The target is Helix-turn-helix transcriptional regulator, from Actinomycetes.

Target sequence: MSRLLAMIDEYRDAHGQPSDASIARAIGIAPQTLNSWRKRGMRKLPNQETLRELARFLKRSEADVLYAAGVDTGYIIETEADPAADAAEAG
Starting antibody, heavy-chain and light-chain variable domains: VH: QVQLQQSGPDVVRPGVSVKISCKGSGYNFTKYDLHWVKQSHAKSLEWIGVIDPSKGETKYNQKFKGKAAITVDKSSSTAYLELARLTSEDSAIYYCASSYNKGVLYYWGQGTSVTVSS VL: DIVLTQSPATLSVTPGDSVSLSCRASQTVSYTLHWYQQKSHESPRLLIKYALVPQSGIPSRFSGSGSGTDFTLSINSVETEDFGMYFCQQGFNDPLTFGAGTKLELK

Backbone model:
């Protein structure tokens, strides 16, 4: 399961189930992009602006969002040296 | 606890070779890449190269090709840096450091001082 | 090779001051920019990885920001144990490269 999508779904659950289309618009991505993330997984780390808008929208730190998206895309690979307590809780 | 324990300081004459060791413990040694870094005169840090301990594959900074050779002994969880034909420019502190991805140097050895003296 | 330019070279402060250390890359390194602390007579210690992410066990007064070419390490309310050298390092392209460092010292 995607850690970033889990953060988005936690937000939806806490805020009256806003649609994916409304969330995509709020963070400045096409609804097709968010749909692709759900169907095929995230292939690349989103650009800085998208990560920043996600952090703002989800009320999470940019570091938390980067870490979640980073692990989802393979940009970040968790290690024994890097306990993922915050990222695991977020994902 | 993760530890990278390096061999003690060396004082050597010009033209000689030196071999520095770095023994890892407290983690899965072959899972992490092992890097070597040179620190000259208190401040300048230079990447020498890296070895994948599982495959023995190496990559070098072009600046250190012909100077440095990196090897590993998996059975003893020890990496080695050999420096050839030493000159005074090779006097520095040499660090080993472990990394898994994107060049994040998670753990560092205590450093090995090499002094080239006539 | 990717050149990392750190500024200022030296930063003189009183404990309790808040400071920012700059690292600029000659080309984009995305988020693959890491920060290390080196105290006198010690080996470097990882502080911040991937520009933003604190390493486990690092005090919360340390934080990182930026991406691409412009990066900042911030220290909120400097403590006496924070004096020493701070280096940025990119892991985006081989060879890995380091900045020349910023020395944080007592005013």
């Amino acid at each position: 399961m995607s850690r970033l999508l889990a953060m988005i779904d936690e937000y939806r659950d806490a805020h009256g189930q806003p649609s994916d289309a409304s969330i995509a618009r709020a963070i400045g991505i096409a609804p097709q992009t968010l749909n692709s993330w759900r169907k095929r997984g995230m292939r690349k780390l989103p650009n800085q602006e998208t990560l920043r808008e996600l952090a703002r929208f989800l009320k999470r730190s940019e570091a938390d969002v980067l870490y979640a998206a980073g692990v989802d895309t393979g940009y970040i690979i968790e290690t024994e040296a890097d306990p993922a307590a915050d990222a695991a809780e977020a994902g | 606890q993760v530890q990278l324990q390096q061999s003690g300081p060396d004082v050597v004459r010009p033209g000689v070779s030196v071999k520095i060791s770095c023994k890892g413990s407290g983690y899965n040694f072959t899972k992490y890449d092992l890097h070597w870094v040179k620190q000259s005169h208190a401040k300048s840090l230079e990447w020498i190269g890296v070895i994948d301990p599982s495959k023995g594959e190496t990559k070098y900074n072009q600046k250190f090709k012909g100077k440095a050779a990196i090897t590993v002994d998996k059975s003893s969880s020890t990496a080695y840096l050999e420096l050839a034909r030493l000159t005074s420019e090779d006097s520095a502190i040499y660090y080993c450091a472990s990394s898994y991805n994107k060049g994040v140097l998670y753990y560092w050895g205590q450093g090995t001082s090499v002094t080239v003296s006539s | 090779d990717i050149v990392l330019t750190q500024s200022p070279a030296t930063l003189s402060v009183t404990p309790g001051d808040s400071v920012s250390l700059s690292c600029r890359a000659s080309q984009t390194v995305s988020y693959t920019l890491h920060w290390y602390q080196q105290k006198s007579h010690e080996s470097p210690r990882l502080l911040i990885k991937y520009a933003l992410v604190p390493q486990s066990g690092i005090p919360s007064r340390f934080s990182g920001s930026g991406s691409g070419t412009d990066f900042t390490l911030s220290i909120n309310s400097v403590e006496t144990e924070d004096f020493g050298m701070y280096f940025c390092q990119q892991g985006f392209n081989d060879p890995l490269t380091f900045g020349a460092g910023t020395k944080l010292e007592l005013k």

Every binding effect and every contact described here is computed by a structure prediction model scoring the interface; none is measured. Residues are numbered sequentially along each chain.

Comment attached to heavy-chain Y32N, in CDR-H1: predicted to help binding. The replacement is kept, and this variant becomes the parent. In the starting design, the Y32 side chain hydrogen-bonds to the backbone of the target's E80, in a loop. N32 hydrogen-bonds to both T79 and E80. The modelled pose shifts as well: heavy-chain K31 now packs against E80 and the backbone of Y100 hydrogen-bonds to T79, while Y100 and N101 leave I77 and K102 leaves Y75. A compact amide probably suits this polar stretch of loop, though the shift makes it hard to credit the side chain alone.

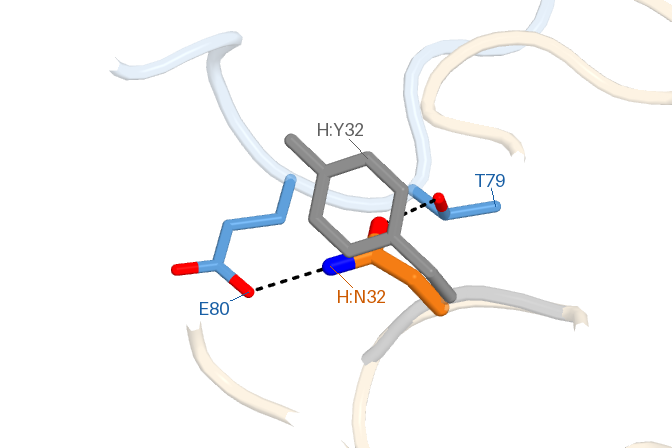
Close-up of heavy-chain Y32N with target residues T79 and E80, the old binder laid onto the new pose; the old side chain is gray, the new one orange and the target's residues blue. Each close-up shows one of several predicted models, with close polar atoms joined by dashes; some don't hold up in repeat predictions, and the text doesn't count them.

Grafting light-chain V29I onto the parent leaves its predicted grip on the target about the same, so the parent stays as it was. V29 sits in CDR-L1 and only brushes the target's Y75, and I29 does likewise. On the heavy chain, Y106 stops packing against D82 and Y107 loses a hydrogen bond to it, yet the prediction hardly moves. One extra methylene at a site with so little contact plausibly changes little.

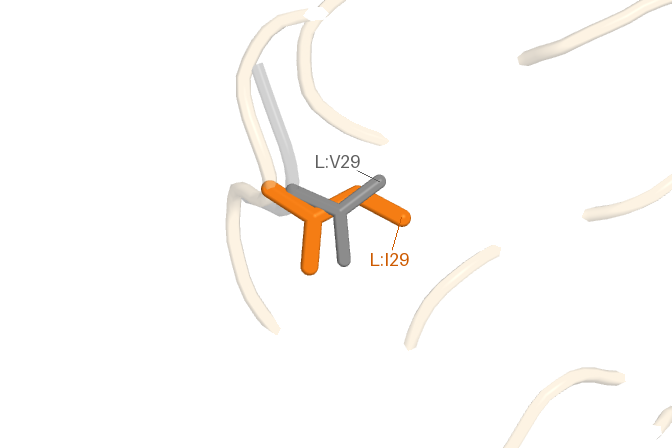
Close-up of light-chain V29I, where no target residue is close enough to be drawn.

It is light-chain T32I whose computed consequences are reported here: predicted binding worsens by a large margin, and the replacement is dropped. In the parent, T32 of CDR-L1 hydrogen-bonds to the target's Y75 twice over, through its backbone and through its side chain. With I32 the model no longer settles on a trustworthy pose, so there are no new contacts to read. The likely reason is polarity: isoleucine is similar in size to threonine but has no hydroxyl to offer Y75.

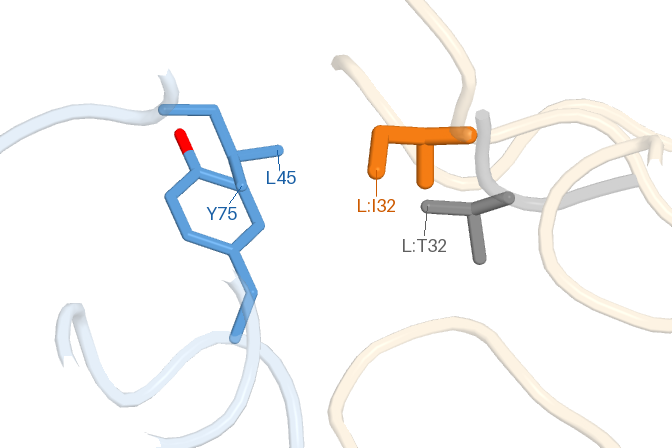
Close-up of light-chain T32I with target residues L45 and Y75.

The light-chain Y31T variant looks like a far worse binder than the parent in the predictions, and is not carried forward. Y31, also in CDR-L1, packs against L45, Q48, L51, L66 and Y75 of the target, while its backbone hydrogen-bonds to Y75. The model cannot place the T31 variant reliably. Threonine is much smaller and has no ring, so it probably cannot fill the space that tyrosine occupies among those mostly hydrophobic residues.

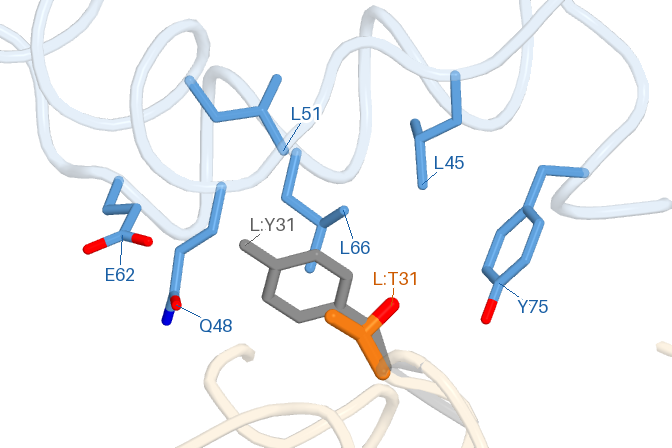
Close-up of light-chain Y31T with target residues L45, Q48, L51, E62, L66 and Y75, the variant laid onto the earlier design's pose.

Against the parent, light-chain Y31F likely loses on predicted binding, plainly though not drastically, and the parent stands. F31 keeps the ring, the packing on L45, Q48, L51 and L66, and the backbone hydrogen bond to Y75; only the packing on Y75 goes. The chemical difference is a single hydroxyl, so that group probably matters here, but the listed contacts do not show what it does.

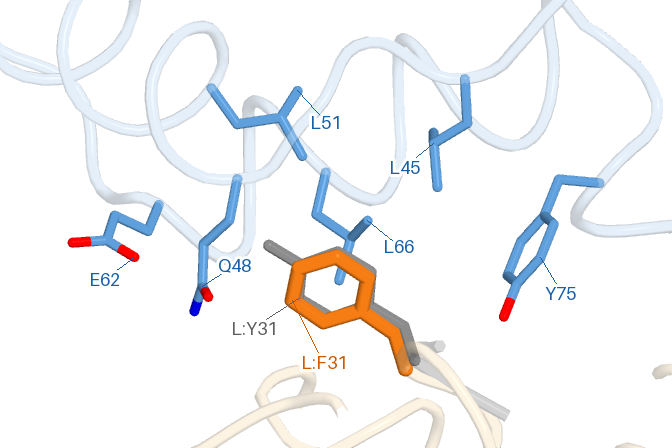
Close-up of light-chain Y31F with target residues L45, Q48, L51, E62, L66 and Y75.

In simulations of the complex with the target, the heavy-chain N28T variant is predicted to bind less favorably than the parent, and it is set aside. N28, in CDR-H1, packs against the target's E80; T28 holds no lasting contact. The pose shifts, and with it N32 loses its hydrogen bond to T79 and the backbone of Y100 loses its own bonds to that residue. K102 regains packing on Y75, which evidently does not compensate. Threonine's shorter side chain may simply reach less of E80.

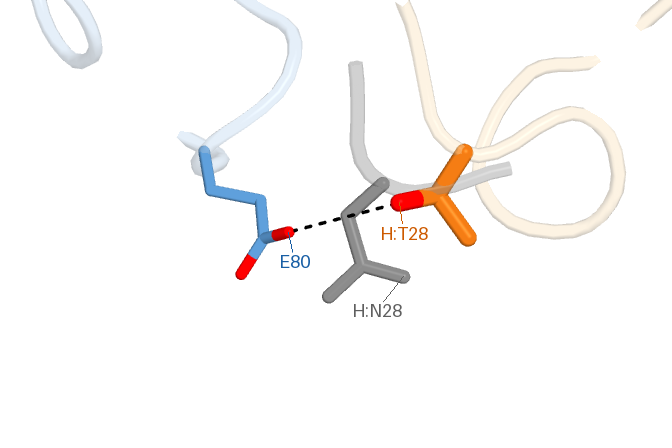
Close-up of heavy-chain N28T with target residue E80.

Comment attached to light-chain V53W, in CDR-L2: predicted to hurt binding badly, so the parent is retained. V53 packs against A63 and Y67, both on helices of the target. No dependable pose emerges for W53. The inference is about size: tryptophan is far bulkier than valine, and the space beside A63 and Y67 probably cannot take it without disturbing the neighboring contacts.

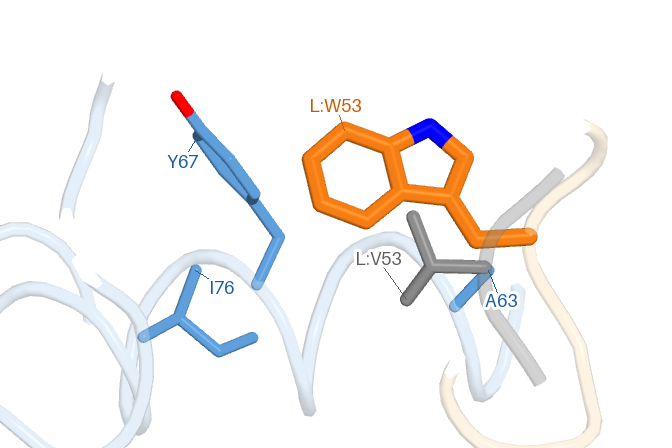
Close-up of light-chain V53W with target residues A63, Y67 and I76.

Grafting light-chain S30V onto the parent improves its predicted grip on the target, and the variant, now carrying heavy-chain Y32N+light-chain S30V, becomes the new parent. S30, in CDR-L1, both hydrogen-bonds to and packs against the target's Y75. V30 gives up the hydrogen bond and keeps the packing, while heavy-chain Y100 lets go of A81. The contact list alone would not forecast a gain. A plausible reading is that a nonpolar side chain is more at ease against the aromatic ring of Y75 than a serine is.

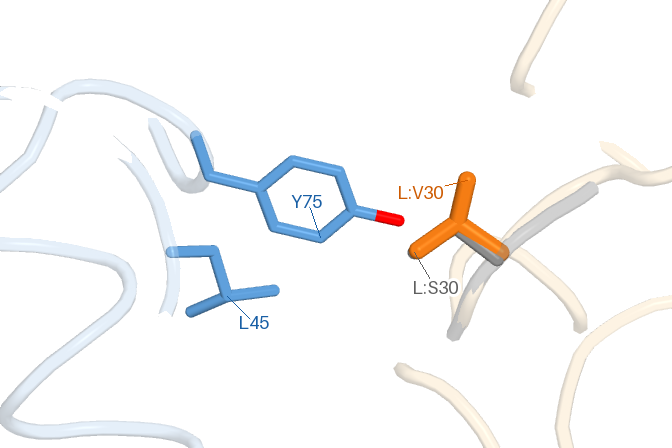
Close-up of light-chain S30V with target residues L45 and Y75.

It is heavy-chain Y106R whose computed consequences are reported here: predicted binding improves, and the replacement is carried forward, giving a parent with heavy-chain Y32N+Y106R and light-chain S30V. Y106, in CDR-H3, packs against the target's D82. R106 keeps that packing and adds a salt bridge to the same residue, and Y100 packs on A81 again. Opposite charges offer the simplest explanation: arginine is positive, D82 negative.

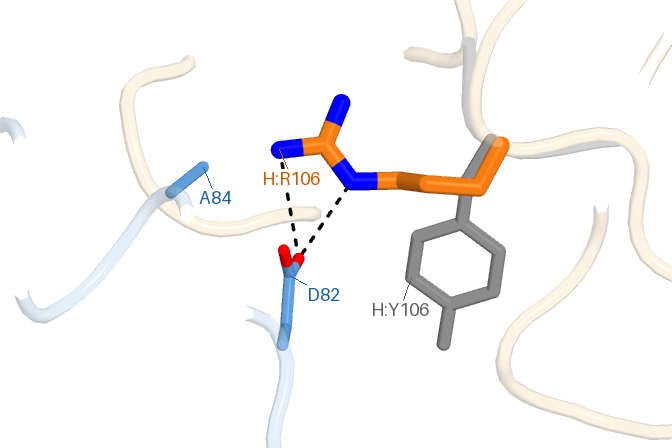
Close-up of heavy-chain Y106R with target residues D82 and A84.

The heavy-chain N101F variant looks like a far worse binder than the parent in the predictions, and it is rejected. N101, in CDR-H3, hydrogen-bonds to the target's Y67; F101 instead packs against Y67 and I76. The pose shifts, costing both hydrogen bonds from N32, to T79 and E80, and the packing of V2 on P83. Y100 gains a hydrogen bond to the backbone of E80. The larger, nonpolar phenylalanine gets its own packing, but apparently at the expense of the contacts around it.

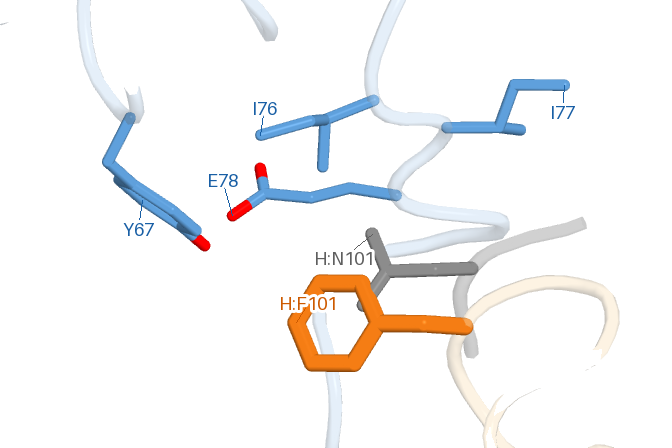
Close-up of heavy-chain N101F with target residues Y67, I76, I77 and E78.

Against the parent, light-chain Y31G likely loses on predicted binding, and heavily, so the parent is unchanged. Y31's packing on L45, Q48, L51, L66 and Y75 disappears together with its backbone hydrogen bond to Y75. G31 merely grazes A63 and L66, and the binder settles in a different pose. Glycine has no side chain with which to fill the site, which probably accounts for much of the loss.

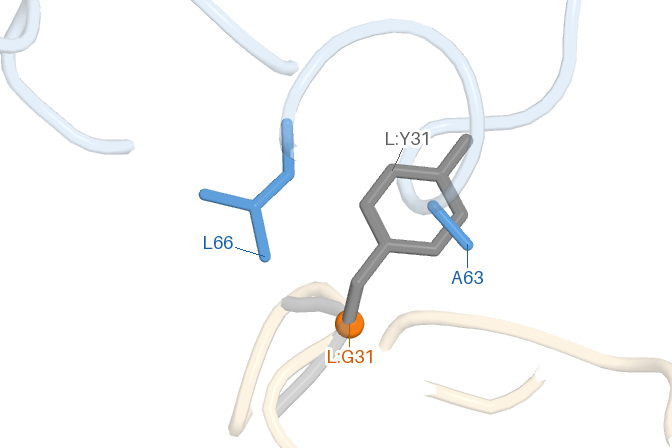
Close-up of light-chain Y31G with target residues A63 and L66, the old binder laid onto the new pose.

In simulations of the complex with the target, the light-chain Y50R variant is predicted to bind far less favorably than the parent, and it goes no further. Y50, in CDR-L2, packs against the target's loop residues Y75 and I76. The model finds no pose it can stand behind for R50. Arginine swaps an aromatic ring for a flexible, charged chain, probably a poor match for a tyrosine and an isoleucine.

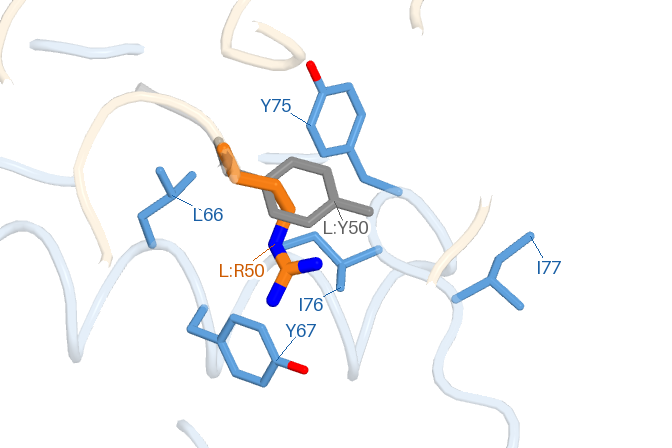
Close-up of light-chain Y50R with target residues L66, Y67, Y75, I76 and I77, the variant laid onto the earlier design's pose.

Comment attached to light-chain Y50D: predicted to hurt binding severely, and the parent remains. The same packing on Y75 and I76 is at stake, and again the variant's pose cannot be trusted. Aspartate is negative where arginine is positive, so the sign of the charge is unlikely to be the issue; losing the ring for a charged group is the more natural suspect.

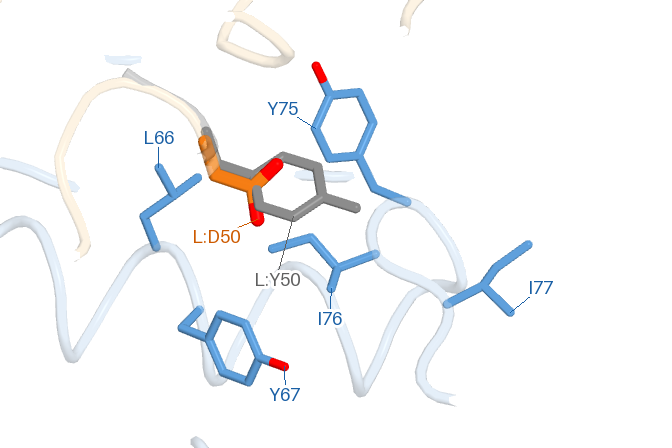
Close-up of light-chain Y50D with target residues L66, Y67, Y75, I76 and I77, the variant laid onto the earlier design's pose.

Grafting light-chain Y31L onto the parent greatly loosens its predicted grip on the target, so it is not kept. L31 still packs against L66 and Y75 and retains the backbone hydrogen bond to Y75, but contact with L45, Q48 and L51 is gone. Leucine is hydrophobic yet smaller than tyrosine and not aromatic, which suggests that greasiness alone does not satisfy this site.

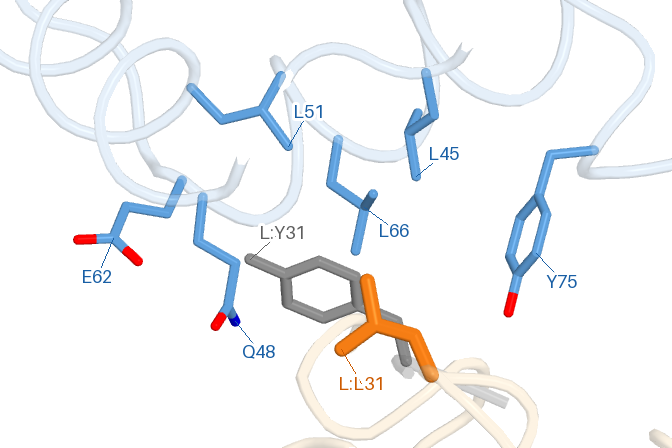
Close-up of light-chain Y31L with target residues L45, Q48, L51, E62, L66 and Y75.

It is heavy-chain G26A whose computed consequences are reported here: predicted binding holds at about the same level, and the parent stays in place. G26, in CDR-H1, lies at the fringe of the interface, with only a marginal touch on P83. A26 has the same marginal touch. A single added methyl at such a site probably has little to gain or to disrupt.

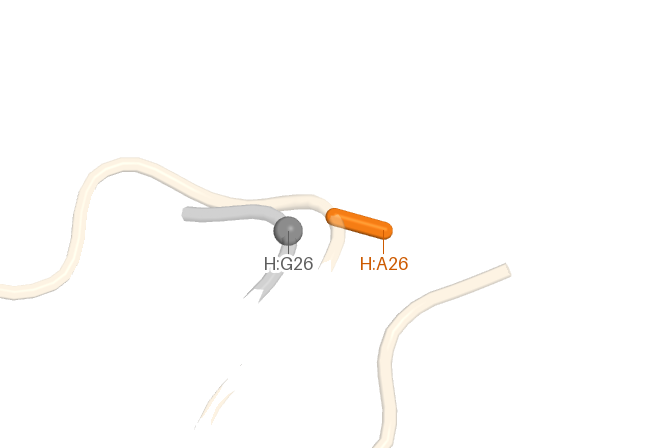
Close-up of heavy-chain G26A, where no target residue is close enough to be drawn.

The light-chain K49R variant looks like a worse binder than the parent in the predictions, and is discarded. K49 is a framework residue that scarcely meets the target's Y67, and R49 does no more. The positive charge is preserved, so charge does not explain the result. What changes is the pose: N32 loses its hydrogen bonds to T79 and E80, and Y100 loses its backbone pairing with T79, while Y100 packs on I77 and T79 and N101 on I77. Why so mild a replacement shifts the pose is not clear from the contacts.

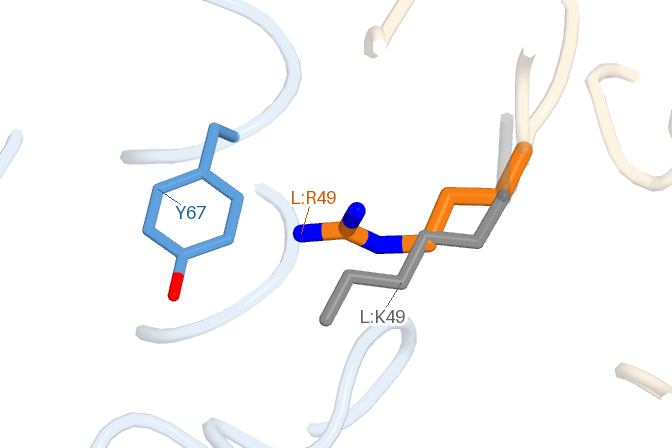
Close-up of light-chain K49R with target residue Y67.

Against the parent, light-chain V29L likely loses on predicted binding, by a wide margin, and the parent holds its place. L29 even gains a backbone hydrogen bond to Y75. But the pose shifts, N32 loses its bonds to T79 and E80, and V2 comes off P83; Y100's new packing on E78 is little consolation. Leucine branches differently from valine and isoleucine, which may disturb the loop, though the contacts cannot confirm it.

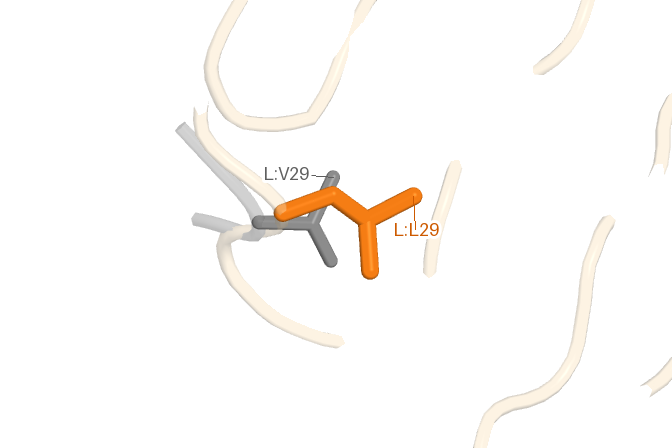
Close-up of light-chain V29L, where no target residue is close enough to be drawn.

In simulations of the complex with the target, the light-chain Y31F variant, now built on the newer parent, is predicted to bind less favorably than that parent, and is not adopted. This time F31 keeps every contact of Y31, including the packing on Y75. Elsewhere, N32 loses its hydrogen bond to E80 and K31 gains packing on it. Lost Y75 packing therefore cannot be the general explanation; the missing hydroxyl remains the likely one, its role still unseen.

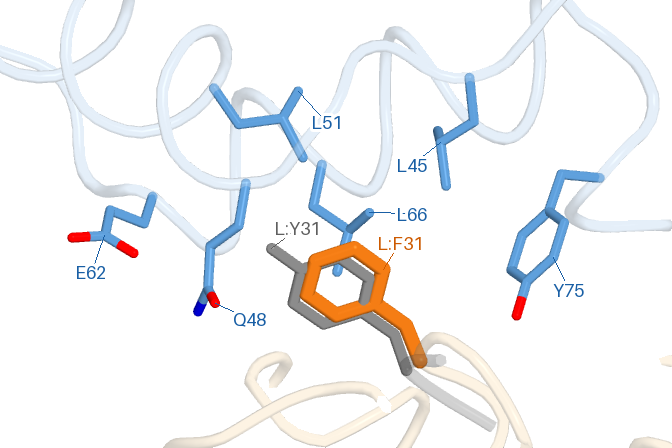
Close-up of light-chain Y31F with target residues L45, Q48, L51, E62, L66 and Y75.

The best design overall is therefore the parent carrying heavy-chain Y32N+Y106R and light-chain S30V, predicted to bind far better than the starting antibody.

Final design, heavy-chain and light-chain variable domains: VH: QVQLQQSGPDVVRPGVSVKISCKGSGYNFTKNDLHWVKQSHAKSLEWIGVIDPSKGETKYNQKFKGKAAITVDKSSSTAYLELARLTSEDSAIYYCASSYNKGVLRYWGQGTSVTVSS VL: DIVLTQSPATLSVTPGDSVSLSCRASQTVVYTLHWYQQKSHESPRLLIKYALVPQSGIPSRFSGSGSGTDFTLSINSVETEDFGMYFCQQGFNDPLTFGAGTKLELK

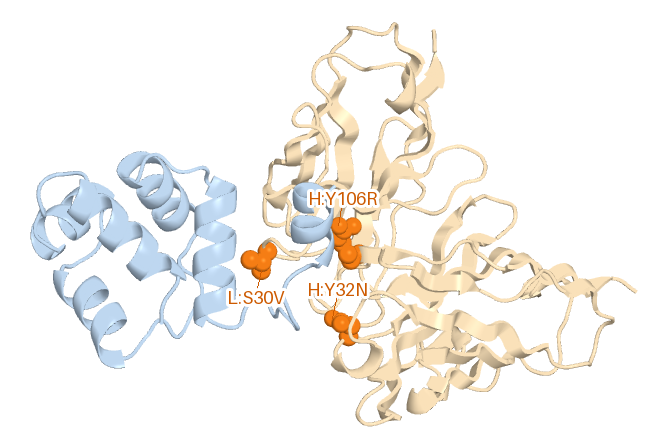
The whole final complex, with the target in pale blue, the binder in pale orange and the side chains that differ from the start as orange spheres.

What does this target want from a binder? The predictions favor a light chain that grips Y75 and the neighboring helices. Position 31 carries much of that grip and wants a tyrosine: phenylalanine is predicted to cost something, while leucine, threonine and glycine cost a great deal. Position 32 favors threonine, which can hydrogen-bond to Y75, over isoleucine. Position 50 favors its tyrosine over either charge, though no other aromatic is tried. Position 53 wants something small like valine, not tryptophan, and position 30 does better with valine than with serine.

On the heavy chain, the predictions favor polar and charged partners for the loop from T79 to D82: asparagine at 32 for T79 and E80, arginine at 106 for D82, and asparagine rather than threonine at 28. At 101, asparagine is favored over a bulky phenylalanine.

Avoid a charge at light-chain position 50 beside Y75 and I76, oversized side chains near Y67, and the assumption that a residue with little contact is free to change. Heavy-chain G26A and light-chain V29I make little predicted difference, but light-chain V29L and K49R are predicted to hurt as the pose shifts. Whether any of these designs truly binds remains unknown.